# Side-chain swaps in a minibinder against RecX

The target was the regulatory protein RecX from Geobacteraceae, possibly a single domain of it. Its site was mostly helical and rich in arginine, with some hydrophobic side chains among the charges.

Target sequence: MTGSNQPSDCYLAALRLLTGRDYTCAALRRKLQQKRFAAEEAQQAVERLIREGYLQDQRYAERLVAAVRQNGSFTGYRLQQELRRRGVPPELIDQVLRESPADGDELERARHLVERRYAGFDPQAADERQLRRVAGFLQRRGYRSDLIRQLFEK

Starting minibinder, 84 residues: MSDVERAAEEVLEGLRELRELDEDDLTYREILERKKEELARLSRILDEAEDAARTPEDKAAFQEAEEAYDKFLGLWRVDEAMAQ

Modelled complex:
Amino acid sequence: MTGSNQPSDCYLAALRLLTGRDYTCAALRRKLQQKRFAAEEAQQAVERLIREGYLQDQRYAERLVAAVRQNGSFTGYRLQQELRRRGVPPELIDQVLRESPADGDELERARHLVERRYAGFDPQAADERQLRRVAGFLQRRGYRSDLIRQLFEK
Amino acid sequence: MSDVERAAEEVLEGLRELRELDEDDLTYREILERKKEELARLSRILDEAEDAARTPEDKAAFQEAEEAYDKFLGLWRVDEAMAQ
């Protein structure tokens, strides 16, 4: 339905941009406006690409999180900032990060902090009291429960 | 200003310029390659600055530039992984 959804120069430009990399819906819309397409044209092109399955913010966010984890460059806090900068909706950021393990940089910093404070701590050999002590220490410093579980489990 | 401080400043300036790189007639892959080439140049400047750093001021300047470089390189590697 929809004679108004016929292919346009804007839609074709959007397809060309997608050959180079994936985009969030918001980022692609902004890129099309930088290329001087009208805001309404860009929105219509993005809406069509969503219907056709070429754009999906969840896929983008999952792919970005995987890439960050592969290279280990920055923490979960900076990962959230990067997801927002690239146009991932805030509620989806929360969902994707909850479903994924903490990045290795933040985990490595937590590991080093524990090693300095609790010399010889081994989560595989520690008893329940020791685990609670270390967990409380990390919680007071703002580390998330999922990261603390990951530090204790492997 | 010491040679190390000057080198650190050049690295920080180069990274700022790369952050602004956006050429209309280049593909995403071509932009990534331009950034890669400049990152290689900046890495060599950092290596020389590290070797030359003597004072606490030199070491602080080097460390600031190295941290910014590492962060940018990490983002570049993520962008390369996101390319198609």

All structures and outcomes here were computed, and none was measured in an assay. Each variant carried one swap in the binder and was compared with the parent, meaning the best design up to that point.

## Gln84 to Ala

Gln84, the binder's C-terminal residue, rested against target Gly20 and Arg21, with a backbone-to-backbone hydrogen bond to Gly20. The Ala variant was predicted to bind more strongly and became the parent.

Ala84 only grazed target Arg63. Elsewhere, binder Glu23 gained a salt bridge to target Arg21 and a hydrogen bond to target Tyr23, while binder Glu66 paired with target Arg141. Releasing the tail may have let the binder settle into a better position.

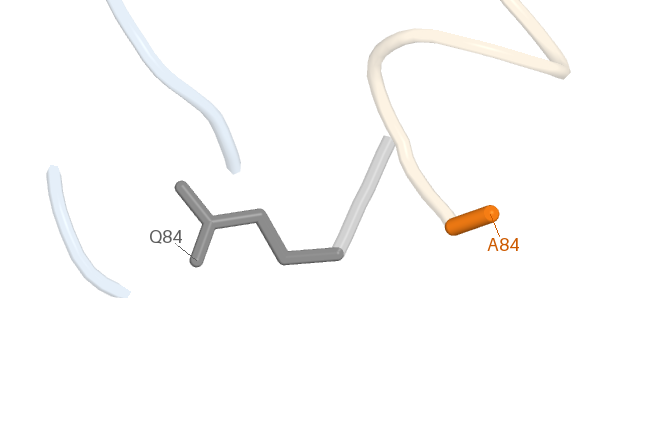
Gln84 to Ala, with the old side chain in gray overlaid on the new pose and the new one in orange; target residues, otherwise blue, are too distant to appear. Each close-up shows one of several predicted models, with close polar atoms joined by dashes; the text counts only contacts that most of the models share.

## Lys71 to Arg

Lys71, in the binder's third helix, lay against target Arg78. The swap to Arg basically left predicted binding where it was, and the parent stayed. Arg71 held no steady contact, while binder Glu66 and Asp70 traded partners among the target's arginines, so gains and losses may have cancelled.

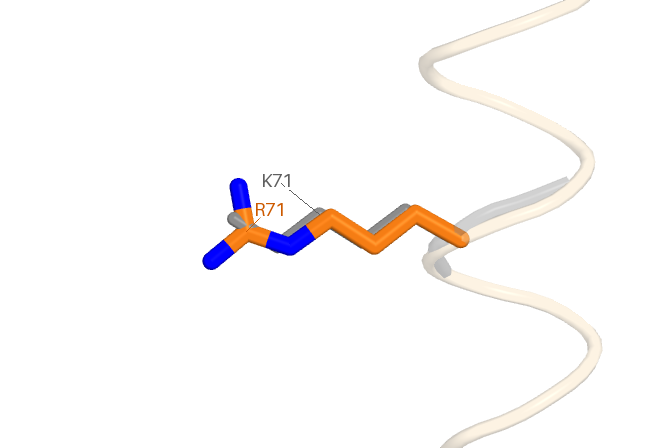
Lys71 to Arg, overlaid on the new pose, with no target residue near enough to draw.

## Asp79 to Tyr

Asp79, in the binder's third helix, formed a salt bridge with target Arg86. Tyr here meant a large predicted impairment, and Asp was kept. The variant could not be placed on the target with confidence, leaving its contacts unknown. Replacing a small carboxylate with a bulky neutral ring plausibly removed an important charge pair, crowded the interface, or both.

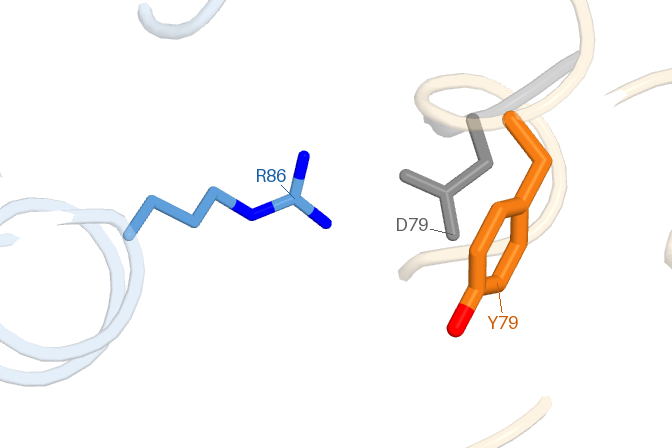
Asp79 to Tyr, laid onto the parent's pose, with target Arg86.

## Phe62 to Tyr

Phe62, in the binder's third helix, leaned on target Arg140. What Tyr produced was essentially unaltered binding in the prediction, so Phe stayed. The hydroxyl-bearing ring just brushed target Arg117, and binder Glu23, Glu66 and Asp70 lost polar contacts, apparently at little cost.

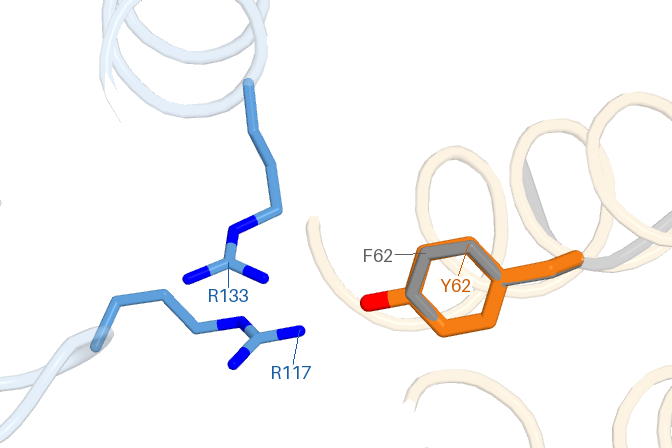
Phe62 to Tyr, overlaid on the new pose, with target Arg117 and Arg133.

## Glu67 to Gln

Glu67, also in the binder's third helix, scarcely reached target Arg141. The Gln variant was expected to bind on par with the parent and was set aside. The neutral amide found no lasting partner, and binder Glu66, Asp70 and Met82 lost contacts. The charge at this peripheral position probably contributed little.

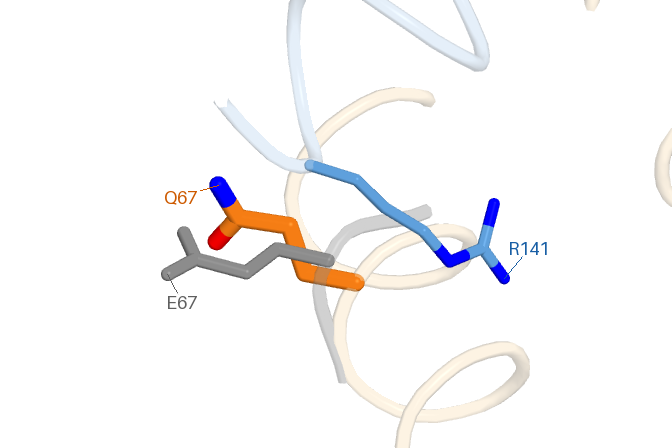
Glu67 to Gln, with target Arg141.

## Leu75 to Arg

Leu75, in the binder's third helix, sat against target Phe74 and Glu82. The swap to Arg pushed predicted binding upward and was carried forward.

Arg75 kept those neighbours, formed a salt bridge with target Glu82 and a backbone hydrogen bond with target Arg86, and lay against the like-charged target Arg85. Binder Asp22 and Glu50 gained salt bridges to target Lys35 and Arg129, respectively, while binder Glu66 and Asp70 lost others. The benefit could have come from the local polar contacts or from this wider rearrangement.

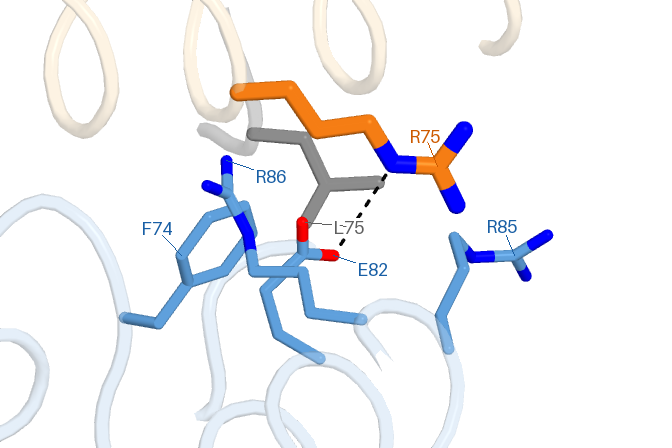
Leu75 to Arg, with target Phe74, Glu82, Arg85 and Arg86.

## Arg77 to Glu

Arg77, in the binder's third helix, made a backbone hydrogen bond with target Asn71 and pressed against target Arg116, another positive charge. Glu was a predicted improvement and joined the parent. It formed a hydrogen bond with target Ser73 and a salt bridge with target Arg141. Reversing the charge likely turned repulsion into attraction in this basic patch.

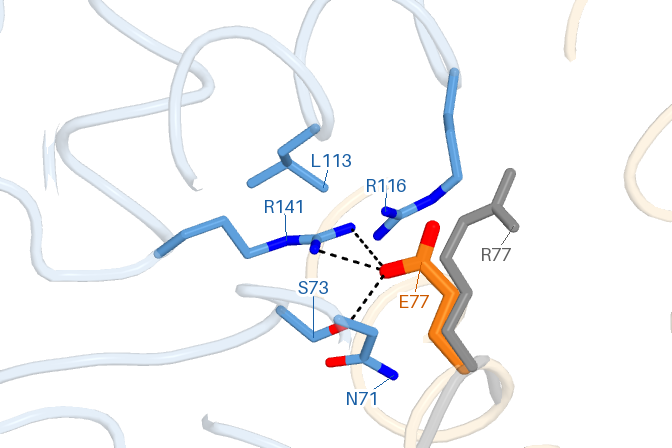
Arg77 to Glu, with target Asn71, Ser73, Leu113, Arg116 and Arg141.

## Glu50 to Phe

Glu50, in the binder's second helix, lay along target Arg129 and Arg133 and formed a salt bridge with the former. What Phe produced was tighter modelled binding, and this variant became the parent.

Phe50 nestled against target Arg129, Gln130 and Arg133, with a backbone hydrogen bond to Arg129. Binder Asp47 and Glu66 gained salt bridges to target Arg117, although binder Asp51 and Glu66 lost others and binder Lys59 came near the positive target Arg129. An aromatic ring can cover arginine's long chain and flat head, which may have outweighed the lost charge pairs.

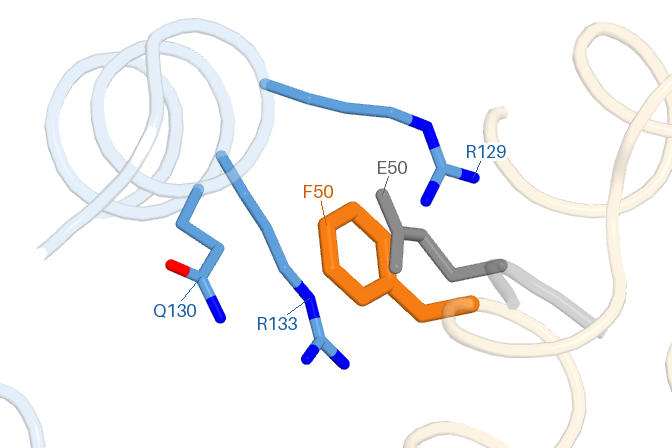
Glu50 to Phe, with target Arg129, Gln130 and Arg133.

## Glu77 to Asp

Binder Glu77 engaged target Ser73 and Arg141. The shorter Asp was predicted to bind about as well, and Glu stayed. Asp77 gave up the serine contact but formed salt bridges with target Arg116 and Arg141 and a backbone hydrogen bond with target Asn71. Binder Asp70 lost its pairing with target Arg117. Negative charge seemed to matter more than length at position 77.

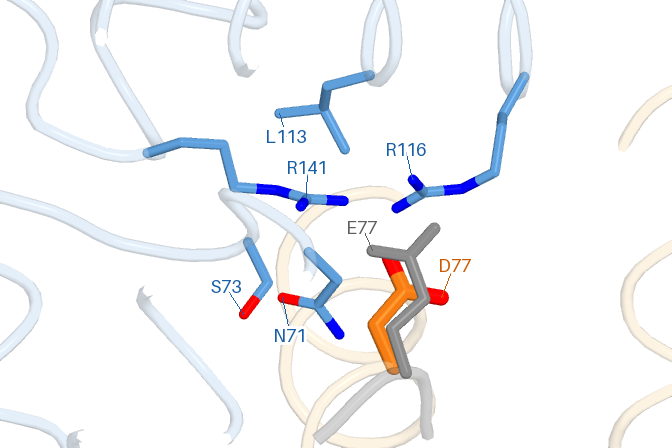
Glu77 to Asp, with target Asn71, Ser73, Leu113, Arg116 and Arg141.

## Arg75 to Gln

Binder Arg75 paired with target Glu82 and contacted target Arg85 and Arg86. Gln basically moved computed binding nowhere and was not adopted. It preserved the packing against Arg85 and the backbone hydrogen bond with Arg86. Losing the salt bridge may have been offset by relief from the neighbouring positive charge.

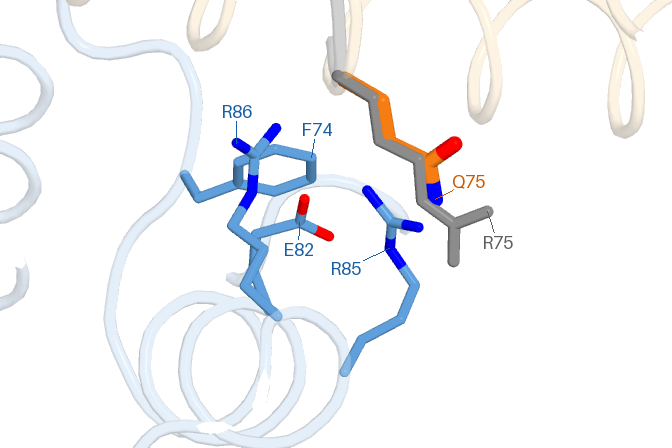
Arg75 to Gln, with target Phe74, Glu82, Arg85 and Arg86.

## Arg75 to Leu

This swap replaced binder Arg75, with its links to target Glu82, Arg85 and Arg86, by the original Leu. The prediction was a wash, so Arg stayed.

Leu75 touched only target Arg85, and binder Asp22 and Glu23 lost polar contacts. The contacts did not explain why Arg's earlier advantage had faded. That advantage may have depended on the rest of the binder, which by then carried Glu77 and Phe50.

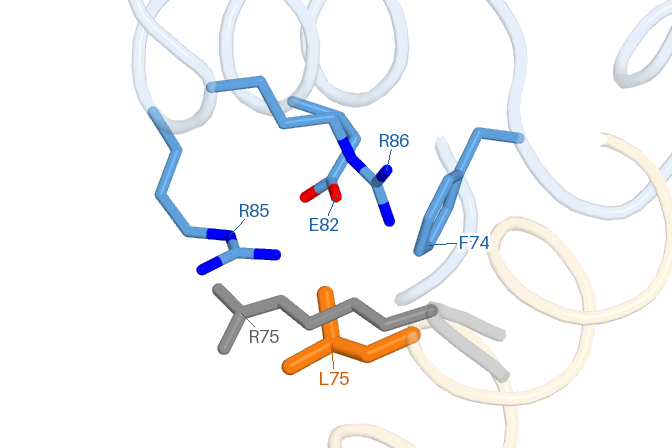
Arg75 to Leu, with target Phe74, Glu82, Arg85 and Arg86.

## Glu67 to Asn

In this parent, binder Glu67 rested on target Arg140. Asn produced about the same predicted binding and was not kept. It remained against Arg140 and added a hydrogen bond to it. As with Gln, a neutral amide seemed to serve as well as the acid.

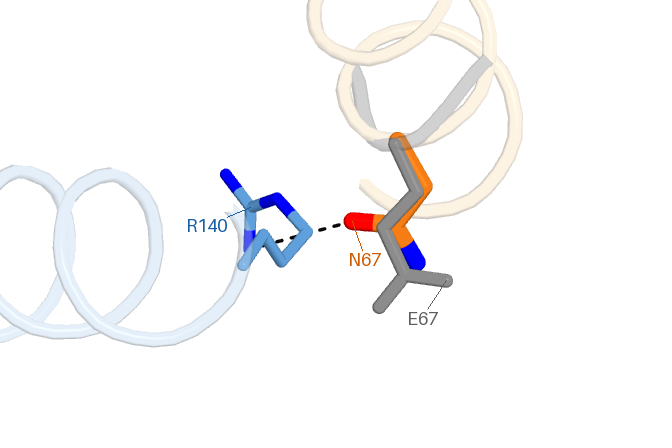
Glu67 to Asn, with target Arg140.

## Asp47 to Gln

Asp47, in the binder's second helix, formed salt bridges with target Arg117 and Arg133. The Gln variant was expected to roughly match the parent, which was retained. Gln47 hydrogen-bonded to Arg133, and binder Glu77 gained a salt bridge to target Arg116, perhaps compensating for the missing charge.

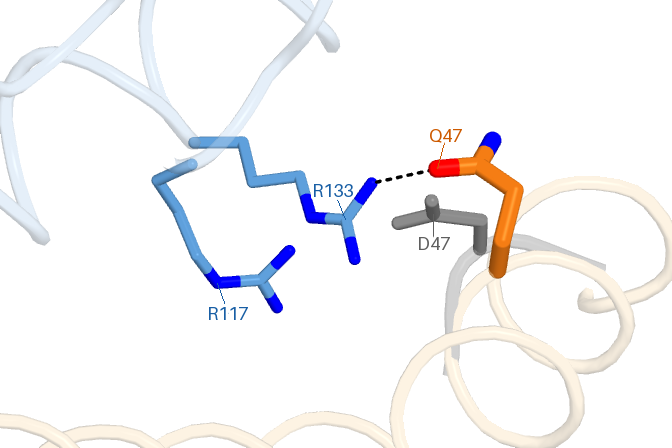
Asp47 to Gln, with target Arg117 and Arg133.

## Asp22 to Glu

Asp22, in a binder loop, paired with target Lys31 and Lys35. Lengthening it to Glu basically left modelled binding unchanged, and Asp stayed. Glu22 only skimmed Lys31, and binder Glu23 lost its polar contacts, while binder Glu77 picked up target Arg116. The loop's salt bridges may have been worth little, as is common for pairs exposed to water.

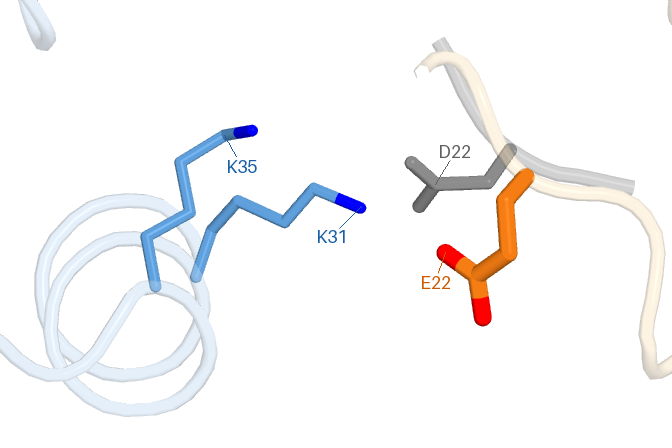
Asp22 to Glu, with target Lys31 and Lys35.

## Glu23 to Leu

Glu23, in the same binder loop, made a hydrogen bond to target Tyr23 and a salt bridge to target Lys31. Leu was a predicted wash and was not carried forward. It had no stable contact with the target, which suggested that those interactions were dispensable in this parent.

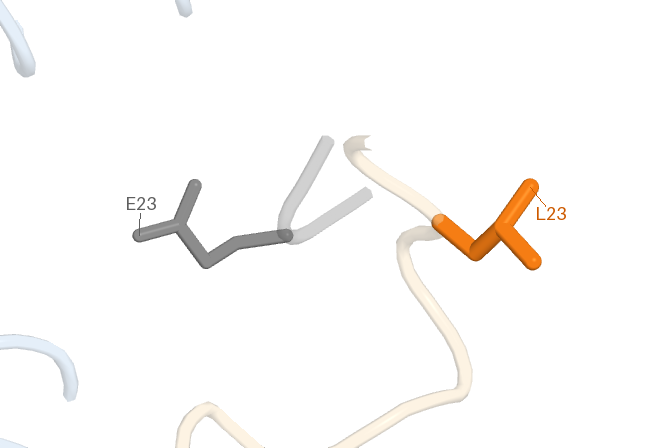
Glu23 to Leu, overlaid on the new pose, with no target residue near enough to draw.

## Tyr69 to Phe

Tyr69, in the binder's third helix, lay against target Arg117. What removing its hydroxyl produced was much the same computed binding, so Tyr remained. Phe69 held the same contact, suggesting that the ring was sufficient. Binder Glu23 and Asp70 lost their links to target Tyr23 and Arg117, respectively, without evident penalty.

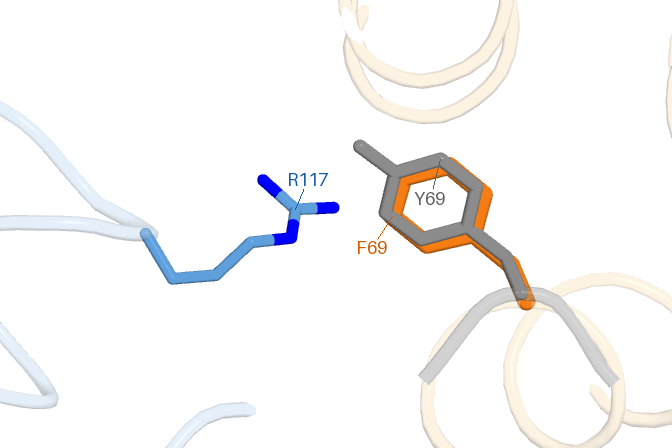
Tyr69 to Phe, with target Arg117.

## Tyr28 to Ile

Tyr28, in the binder's second helix, covered target Gly20 and Arg21. The Ile variant was predicted to bind on par with the parent and was set aside. Ile28 retained only the Arg21 contact. Binder Asp79 gained a salt bridge to that arginine, while binder Glu23 and Ser43 lost hydrogen bonds. A smaller hydrophobic side chain appeared adequate here.

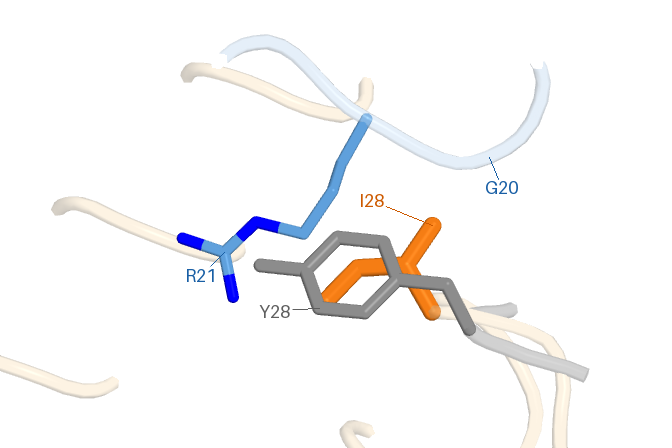
Tyr28 to Ile, with target Gly20 and Arg21.

## Ala84, Arg75, Glu77 and Phe50 together

The best design combined Gln84 to Ala, Leu75 to Arg, Arg77 to Glu and Glu50 to Phe. Its predicted binding was far better than the start's, and its interface was modelled with confidence.

Final sequence: MSDVERAAEEVLEGLRELRELDEDDLTYREILERKKEELARLSRILDEAFDAARTPEDKAAFQEAEEAYDKFLGRWEVDEAMAA

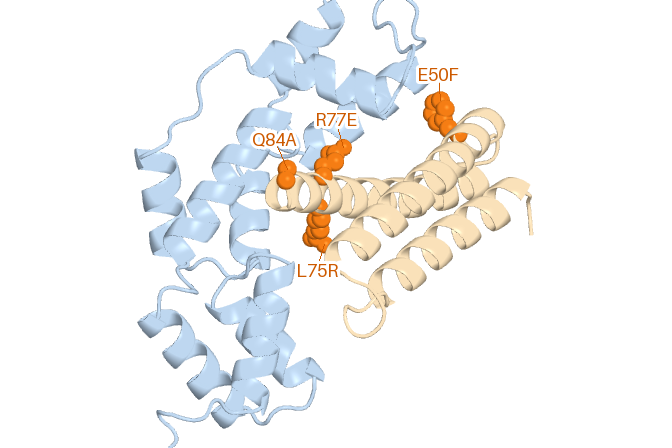
The final complex, with the target in pale blue, the binder in pale orange and the side chains that differ from the start as orange spheres.

## What RecX wanted from a binder

The predictions favored acidic side chains facing the target's arginines, alongside hydrophobic packing. On the binder's third helix, that meant Asp79 opposite target Arg86 and either Glu or Asp at position 77 near target Arg141. Binder Val78 and Met82 covered the patch formed by target Tyr60, Leu64, Val68 and Phe74, while binder Glu66 and Asp70 engaged target Arg117, Arg133 and Arg140. These four binder positions were never swapped, so their importance was inferred from contacts alone.

Elsewhere on the binder, the predictions favored an aromatic ring over Glu at position 50, against target Arg129 and Arg133, and a small Ala over Gln at position 84. Arg helped at position 75 when introduced, but Gln and Leu later did about as well. Positions 22, 23, 28, 47, 62, 67, 69 and 71 tolerated the swaps tried without gaining from them. The choices to avoid, by these predictions, were a positive charge at binder position 77 and, above all, a bulky neutral ring in place of binder Asp79.